Mutating a minibinder against an IrrE N-terminal-like domain

The target is an IrrE N-terminal-like domain-containing protein from unclassified Candidatus Omnitrophota.

Target sequence: MAIKNELIKIKAPQFWEEFARGYGISEVILIKGDGSYKSMIIGDIVVINLHYREVGGYRKILDVECYEEVITAKFLHELAHYIKKHYVQKMKQGKIITLEDVCERTLEEILADPCEREAWDFVLEFKHEKPELFQALVESLKACLH

Starting binder sequence: SYEKRKEIIEAIRDIAIVVNATGDNELYRLAHELAEANKKGDYKEMRKILKEIEKYIDEIKDKIDKDYVKELRKLVKKLKKAVQ

Backbone model:
């Protein structure tokens, strides 16, 4: 018998909401559920699952180790899909961004999808070019979850 | 009104969360289009999409968790009232 965890909605850090709003995001929400829930962007809404810590094969490349760094990387990854207009890009190609990316993926699997590769490269570039801002996002998440 | 717009945004957010849990690609597409229609303030398009979601829920109800079906129908009904 499978036992489902109750879904808990958690308000995102104010700093995350303000940061994302600068790109046109209407809502950032954190959820705490089992592995059936995924981090994703839906329209202009960012959903981040605090339980599921997928970064796939990019974990070593990003050099993210603590929990809050992993979750912050996932936030920036989903935001990158919006910034880079991946939904529009795939619709022009007759494709749809799918929920198939919700499990931990090998680097090879990520590299086979240009949108996923571009989104993770955005996180890598962000962390390299703006390390203090990345850390500020991490610290605001720590304060929010504490 | 402001209160109505807040009600709509919160319902779309809640739909997005349930769609997240279903893992269904067509529900994802419909939820994405719903959020974009709301951003444009296009209530006519939102009503169209909400009908499509209802129809699609009926098609897949035996393939997803019954609690998600129940919650989606509740949220769609709430939104249809808000954007009529």
């Amino acid at each position: 018998m499978a036992i489902k965890n109750e879904l808990i909605k958690i308000k995102a850090p104010q700093f995350w909401e303000e940061f994302a709003r600068g790109y046109g995001i209407s809502e950032v929400i954190l959820i705490k559920g089992d592995g059936s829930y995924k981090s994703m962007i839906i329209g202009d809404i960012v959903v981040i699952n605090l339980h599921y810590r997928e970064v796939g094969g990019y974990r070593k490349i990003l050099d993210v180790e603590c929990y809050e760094e992993v979750i912050t990387a996932k936030f920036l990854h989903e935001l990158a899909h919006y910034i880079k207009k991946h939904y529009v890009q795939k619709m022009k190609q007759g494709k749809i961004i799918t929920l198939e990316d919700v499990c931990e993926r090998t680097l090879e699997e990520i590299l086979a999808d240009p949108c996923e590769r571009e989104a993770w490269d955005f996180v890598l570039e962000f962390k390299h070019e703006k390390p203090e801002l990345f850390q500020a996002l991490v610290e605001s998440l720590k304060a929010c979850l504490h | 009104s402001y209160e109505k717009r807040k009600e709509i945004i919160e319902a779309i957010r809640d739909i997005a969360i349930v769609v997240n849990a279903t893992g269904d690609n067509e529900l994802y597409r419909l939820a994405h289009e719903l959020a974009e229609a709301n951003k444009k303030g296009d209530y006519k398009e939102m009503r169209k999409i909400l009908k499509e979601i209802e129809k699609y829920i009926d098609e897949i109800k035996d393939k997803i968790d019954k609690d998600y079906v129940k919650e989606l129908r509740k949220l769609v009904k709430k939104l249809k009232k808000a954007v009529q």

Every structure here, and every gain, loss or lack of change in binding, is a computational estimate rather than a measurement.

Compare the binder's A35→P mutant with the starting design: which binds the target more tightly?

Prediction: The starting design, by far. A35, in helix 2, only grazes target residues I42 to I45. Proline presses on I42 and G43, but binder E33 loses its hydrogen bond to target Y87. Proline probably distorts the helix.

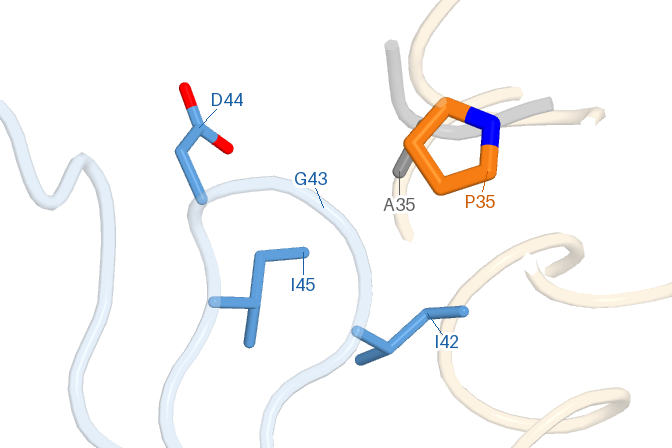
A35→P near target I42, G43, D44 and I45, with the old side chain gray, the new one orange and target residues blue. Only one of the repeated predictions is pictured each time, with dashes for its possible hydrogen bonds; the description keeps to bonds found in a majority of the models.

Is binding better after A35→S, or not?

Prediction: Not. It's much worse. Serine hydrogen-bonds to target D44, but binder N25 loses its hold on target T98 and L99. Even a small addition here may shift how the helix sits.

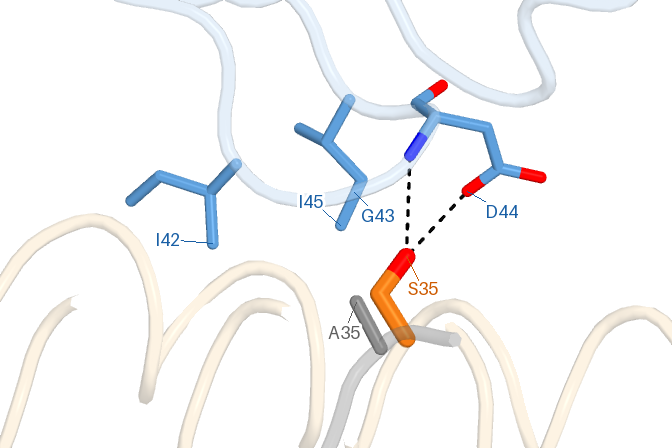
A35→S near target I42, G43, D44 and I45.

If the binder carried A16→W + D65→Q, would its binding get stronger?

Prediction: No, it would weaken sharply. Originally A16, in helix 1, rests on target I42, and loop residue D65 forms a salt bridge with target K4. The mutant cannot be placed reliably on the target. Crowding by tryptophan is plausible, but the two mutations cannot be separated.

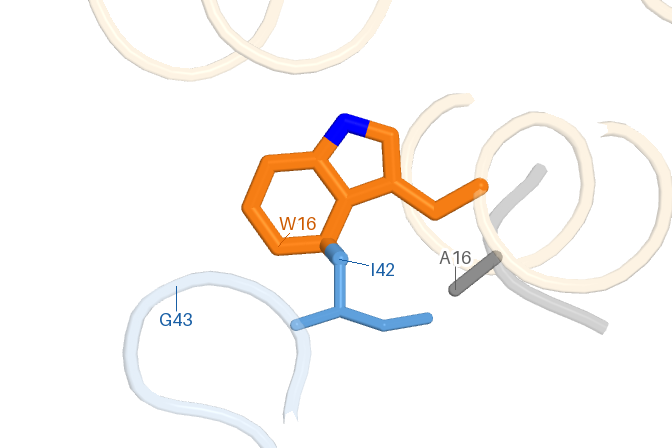
A16→W near target I42 and G43.

Which binds more tightly, the R13→K mutant or the starting design?

Prediction: The mutant, which becomes the running best. Lysine keeps this helix 1 position's salt bridge to target E27 and its packing on I29. Unlike arginine, it does not bring its positive charge close to target K9, so reduced repulsion may explain the gain.

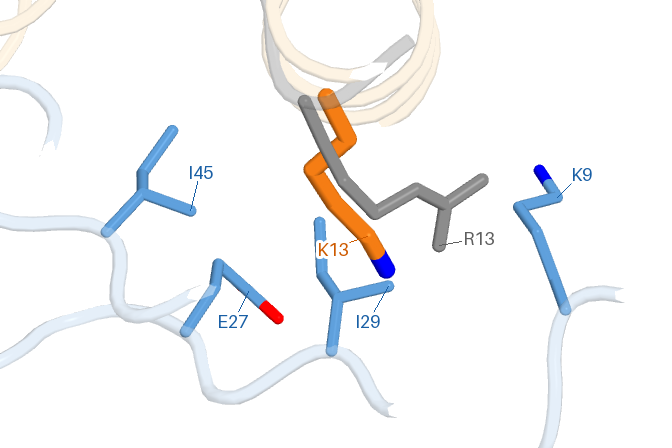
R13→K near target K9, E27, I29 and I45.

Is binding better after Y28→H?

Prediction: No, it's far worse. From helix 2, Y28 lies against target M40, I41, I42, Y87, I97 and L99 and hydrogen-bonds to the I41 backbone. Histidine keeps that bond but packs only on I42, apparently too small and polar for this hydrophobic pocket.

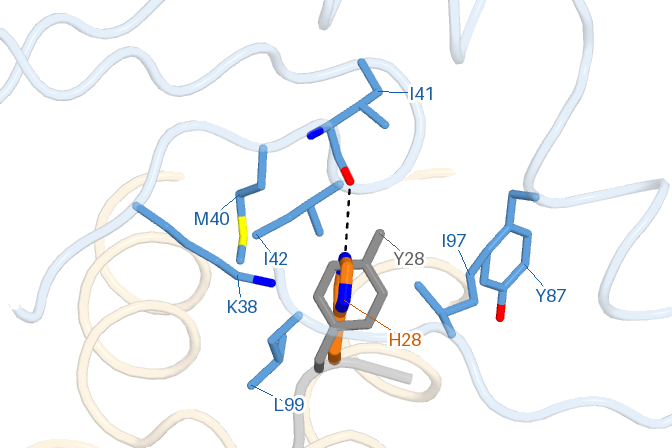
Y28→H near target M40, I41, I42, Y87, I97 and L99.

With D14→S + D65→E, would binding get stronger?

Prediction: No, it would stay about the same. Serine in helix 1 gives up the salt bridge to target K9, and glutamate does not maintain the one to target K4. Neither bridge seems essential, and the running best is unchanged.

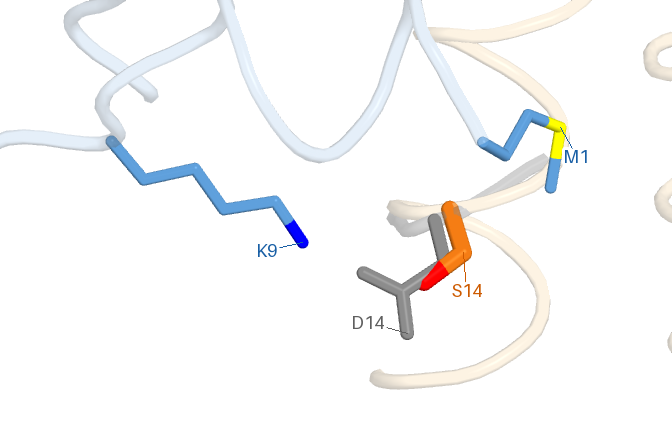
D14→S near target M1 and K9.

Compare the A16→T mutant with the running best: which binds more tightly?

Prediction: The running best, by a wide margin. Threonine packs on target I42, which alanine now only brushes. That contact does not explain the loss, though a branched, polar side chain may fit poorly here and favors a helix less than alanine does.

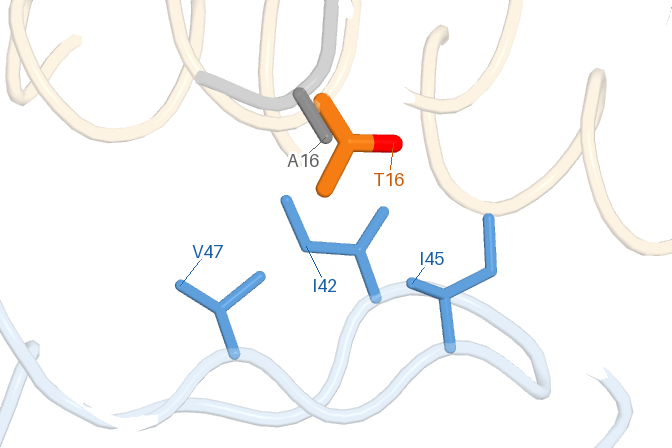
A16→T near target I42, I45 and V47.

Does H32→M make binding better, or not?

Prediction: Not. It's much worse. H32, in helix 2, packs on target I42, G43 and Y87 and hydrogen-bonds to the G43 backbone. Methionine cannot donate such a bond, and the mutant has no dependable modelled position on the target.

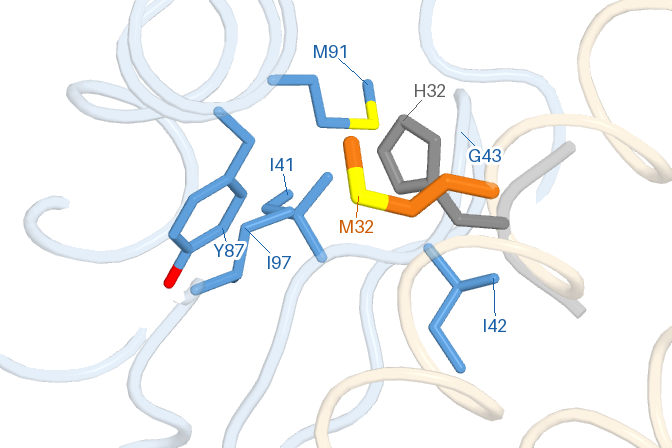
H32→M near target I42, G43, Y87 and M91.

If the binder carried N20→Y, would it bind more strongly?

Prediction: No, it would weaken instead. N20, in helix 1, touches target Y37, K38 and M40 and hydrogen-bonds to the K38 backbone. Tyrosine reaches further, to L7, V47 and N49, but binder I17 loses target I31 and binder A21 loses target Y37. The ring may push its neighbors away.

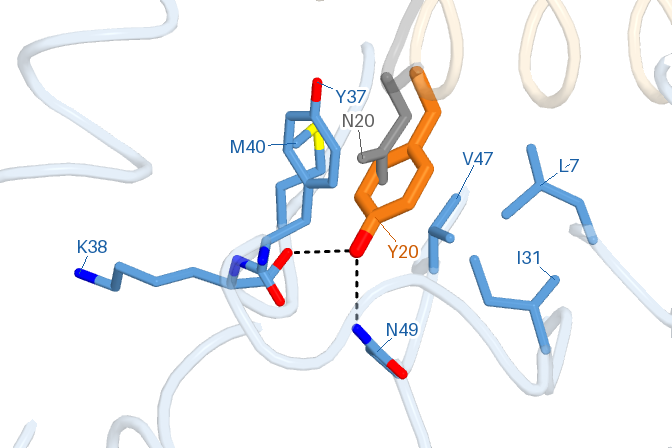
N20→Y near target L7, Y37, K38, M40, V47 and N49.

Between the Y28→F mutant and the running best, which binds more tightly?

Prediction: The running best does. Phenylalanine retains most of the pocket's packing but has no hydroxyl to bond with the target's I41 backbone. Binder E33 also loses its bond to target Y87. The site seems to need both ring and hydroxyl.

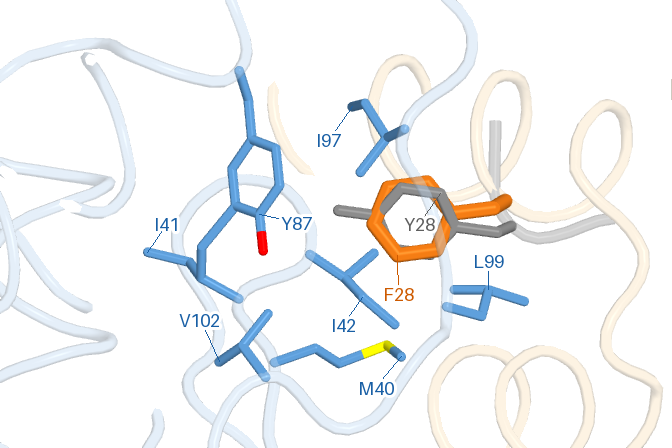
Y28→F near target M40, I41, I42, Y87, I97 and L99.

Is binding better after N20→A, or not?

Prediction: Better, yes, and alanine joins K13 in the running best. A20 still packs on target M40, and its own backbone hydrogen-bonds to that of target K38. Binder V19 now meets target I42. A smaller side chain probably lets the helix settle closer.

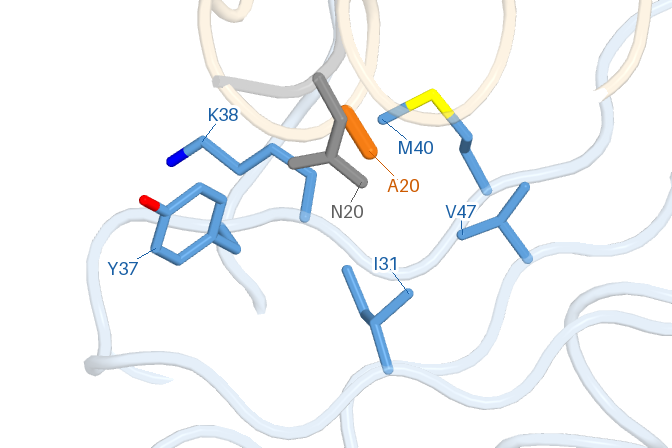
N20→A near target Y37, K38 and M40.

Would H32→F strengthen binding?

Prediction: No, it would weaken it greatly. Phenylalanine extends the packing to target I41, V88 and M91, but the bond to the G43 backbone disappears, as does binder E33's bond to target Y87. Extra hydrophobic contact apparently cannot replace them.

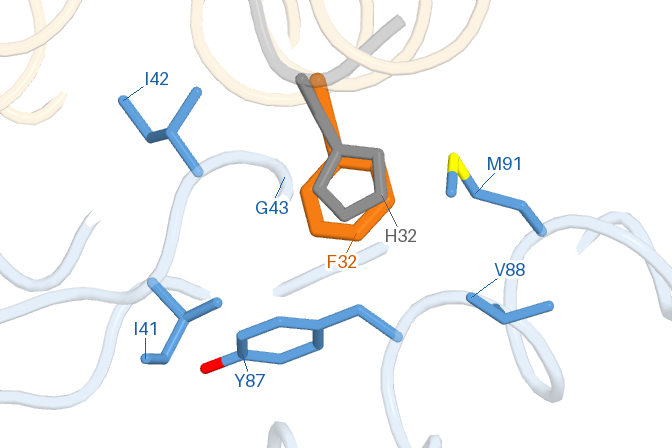
H32→F near target I41, G43, Y87, V88 and M91.

Compare Y28→H, now alongside A20, with the running best: which binds more tightly?

Prediction: The running best, by far. Histidine again keeps the bond to target I41 and the packing on I42 while leaving the rest of the pocket untouched.

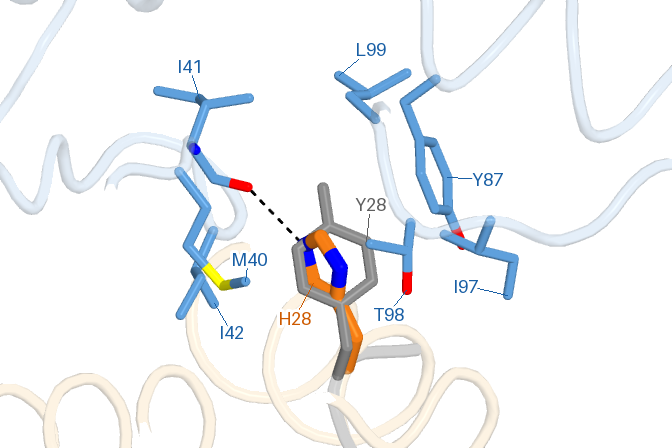
Y28→H near target M40, I41, I42, Y87, I97 and L99.

Is binding better after I17→V + H32→F?

Prediction: No, it's much worse. Valine, in helix 1, keeps isoleucine's contacts with target K9, I29 and I31 and trades M1 for L7. Phenylalanine again forfeits the bond to target G43. H32→F alone gives a large predicted loss, so valine's effect remains unclear.

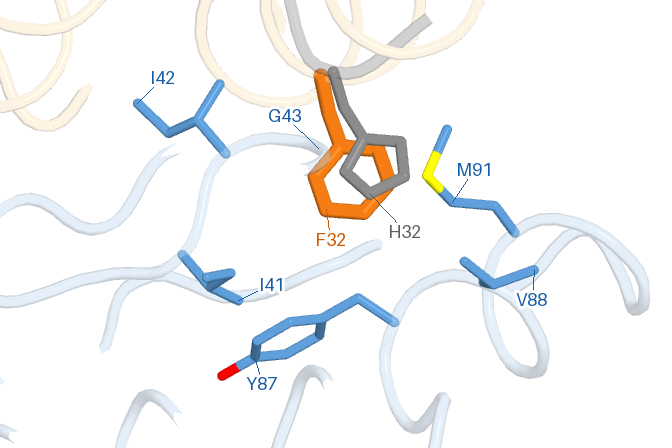
H32→F near target I41, G43, Y87, V88 and M91.

If the binder carried E36→A + Y68→F, would its binding get stronger?

Prediction: Yes, it would, and both mutations enter the running best. Position 36, in helix 2, only skims target G43 before and after. In helix 4, F68 still packs on target I3 but drops tyrosine's hydrogen bond to Y37. These contacts do not explain the gain, and neither mutation can be credited alone.

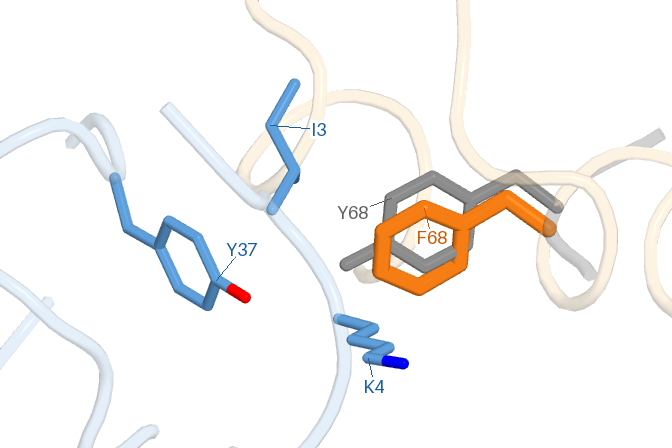
Y68→F near target I3, K4 and Y37.

Which binds more tightly, the Y28→F + R29→K mutant or the running best?

Prediction: The running best, by a large margin. K29, in helix 2, packs on target M91, which arginine hardly reaches. But F28 lacks the bond to target I41, and binder H32 and E33 lose contacts with target Y87. Y28→F is already predicted to hurt alone; lysine's share is unknown.

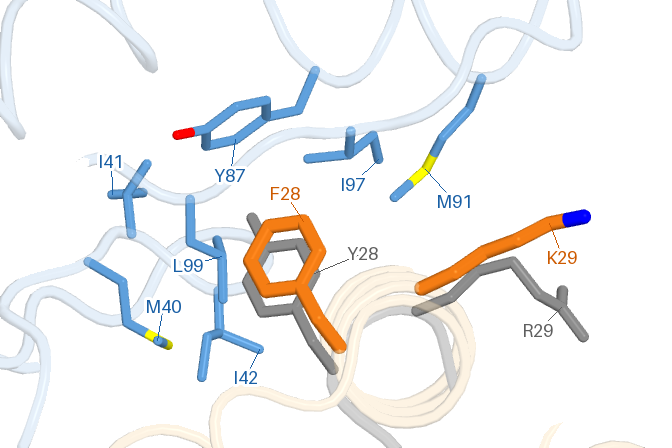
Y28→F + R29→K near target M40, I41, I42, Y87 and M91.

Is binding better after I9→K + H32→D, or not?

Prediction: Not. It's far worse. In helix 1, binder I9 packs on target E27, which lysine scarcely touches. Aspartate keeps a hydrogen bond to the target's G43 backbone but loses histidine's packing on I42, G43 and Y87. Either mutation could contribute.

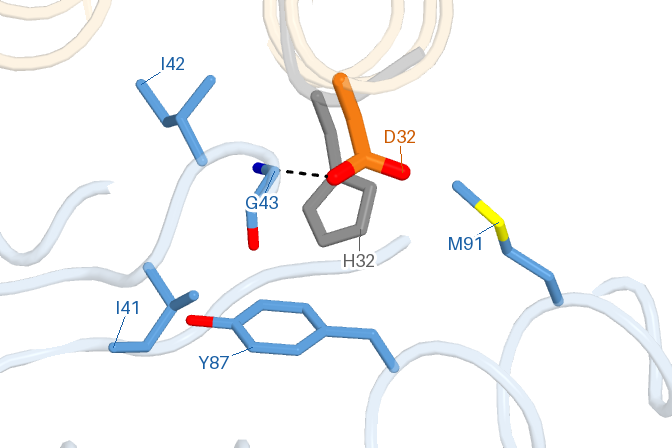
H32→D near target I42, G43, Y87 and M91.

Would Y28→H + A35→V make binding stronger?

Prediction: No, it would become much weaker. Histidine keeps the bond to target I41 but misses Y87 and I97. Valine packs on target G43 and I45, which alanine only grazes, while binder H32 loses target I42. Given histidine's earlier predicted losses, valine's role is uncertain.

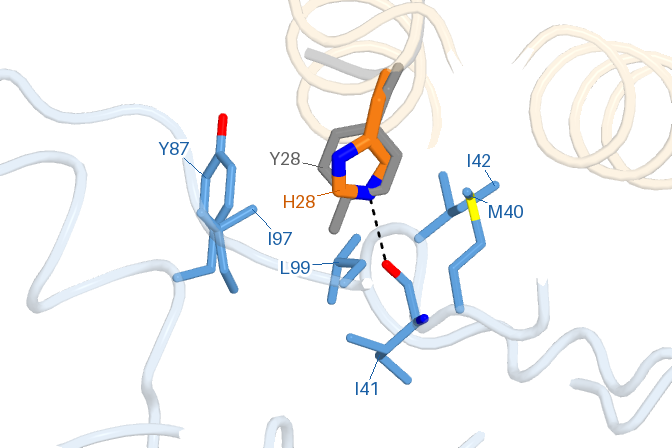
Y28→H near target M40, I41, I42, Y87, I97 and L99.

The best design overall carries R13→K + N20→A + E36→A + Y68→F. It is predicted to bind far better than the starting design, with a confidently modelled interface.

Final binder sequence: SYEKRKEIIEAIKDIAIVVAATGDNELYRLAHELAAANKKGDYKEMRKILKEIEKYIDEIKDKIDKDFVKELRKLVKKLKKAVQ

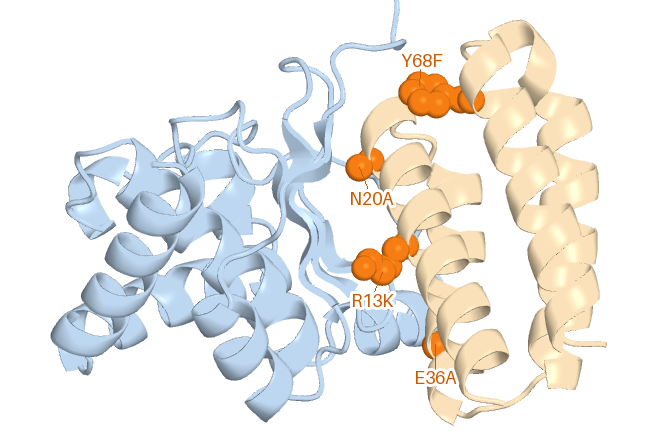
The final complex, with the target pale blue, the binder pale orange and side chains that differ from the start shown as orange spheres.

What does this target want from a binder?

The predictions favor side chains on helix 2 that combine packing with a hydrogen bond to the target's backbone. Tyrosine at 28 fills the pocket of target M40, I42, Y87, I97 and L99 while bonding to I41. Histidine at 32 lies against target Y87 while bonding to G43. Binder N25 and E33 flank them with bonds to target L99 and Y87.

On helix 1, they favor lysine at 13, paired with target E27 and clear of target K9, and small alanine at 20. Hydrophobic I17 and V19 cover the neighboring target strands. A36 and F68 are favored as a pair, while the salt bridges from binder positions 14 and 65 appear dispensable.

The predictions argue against replacing alanine at 16 or 35, adding bulk at 20, or giving up either the packing or the hydrogen bond at 28 and 32, even in exchange for new contacts.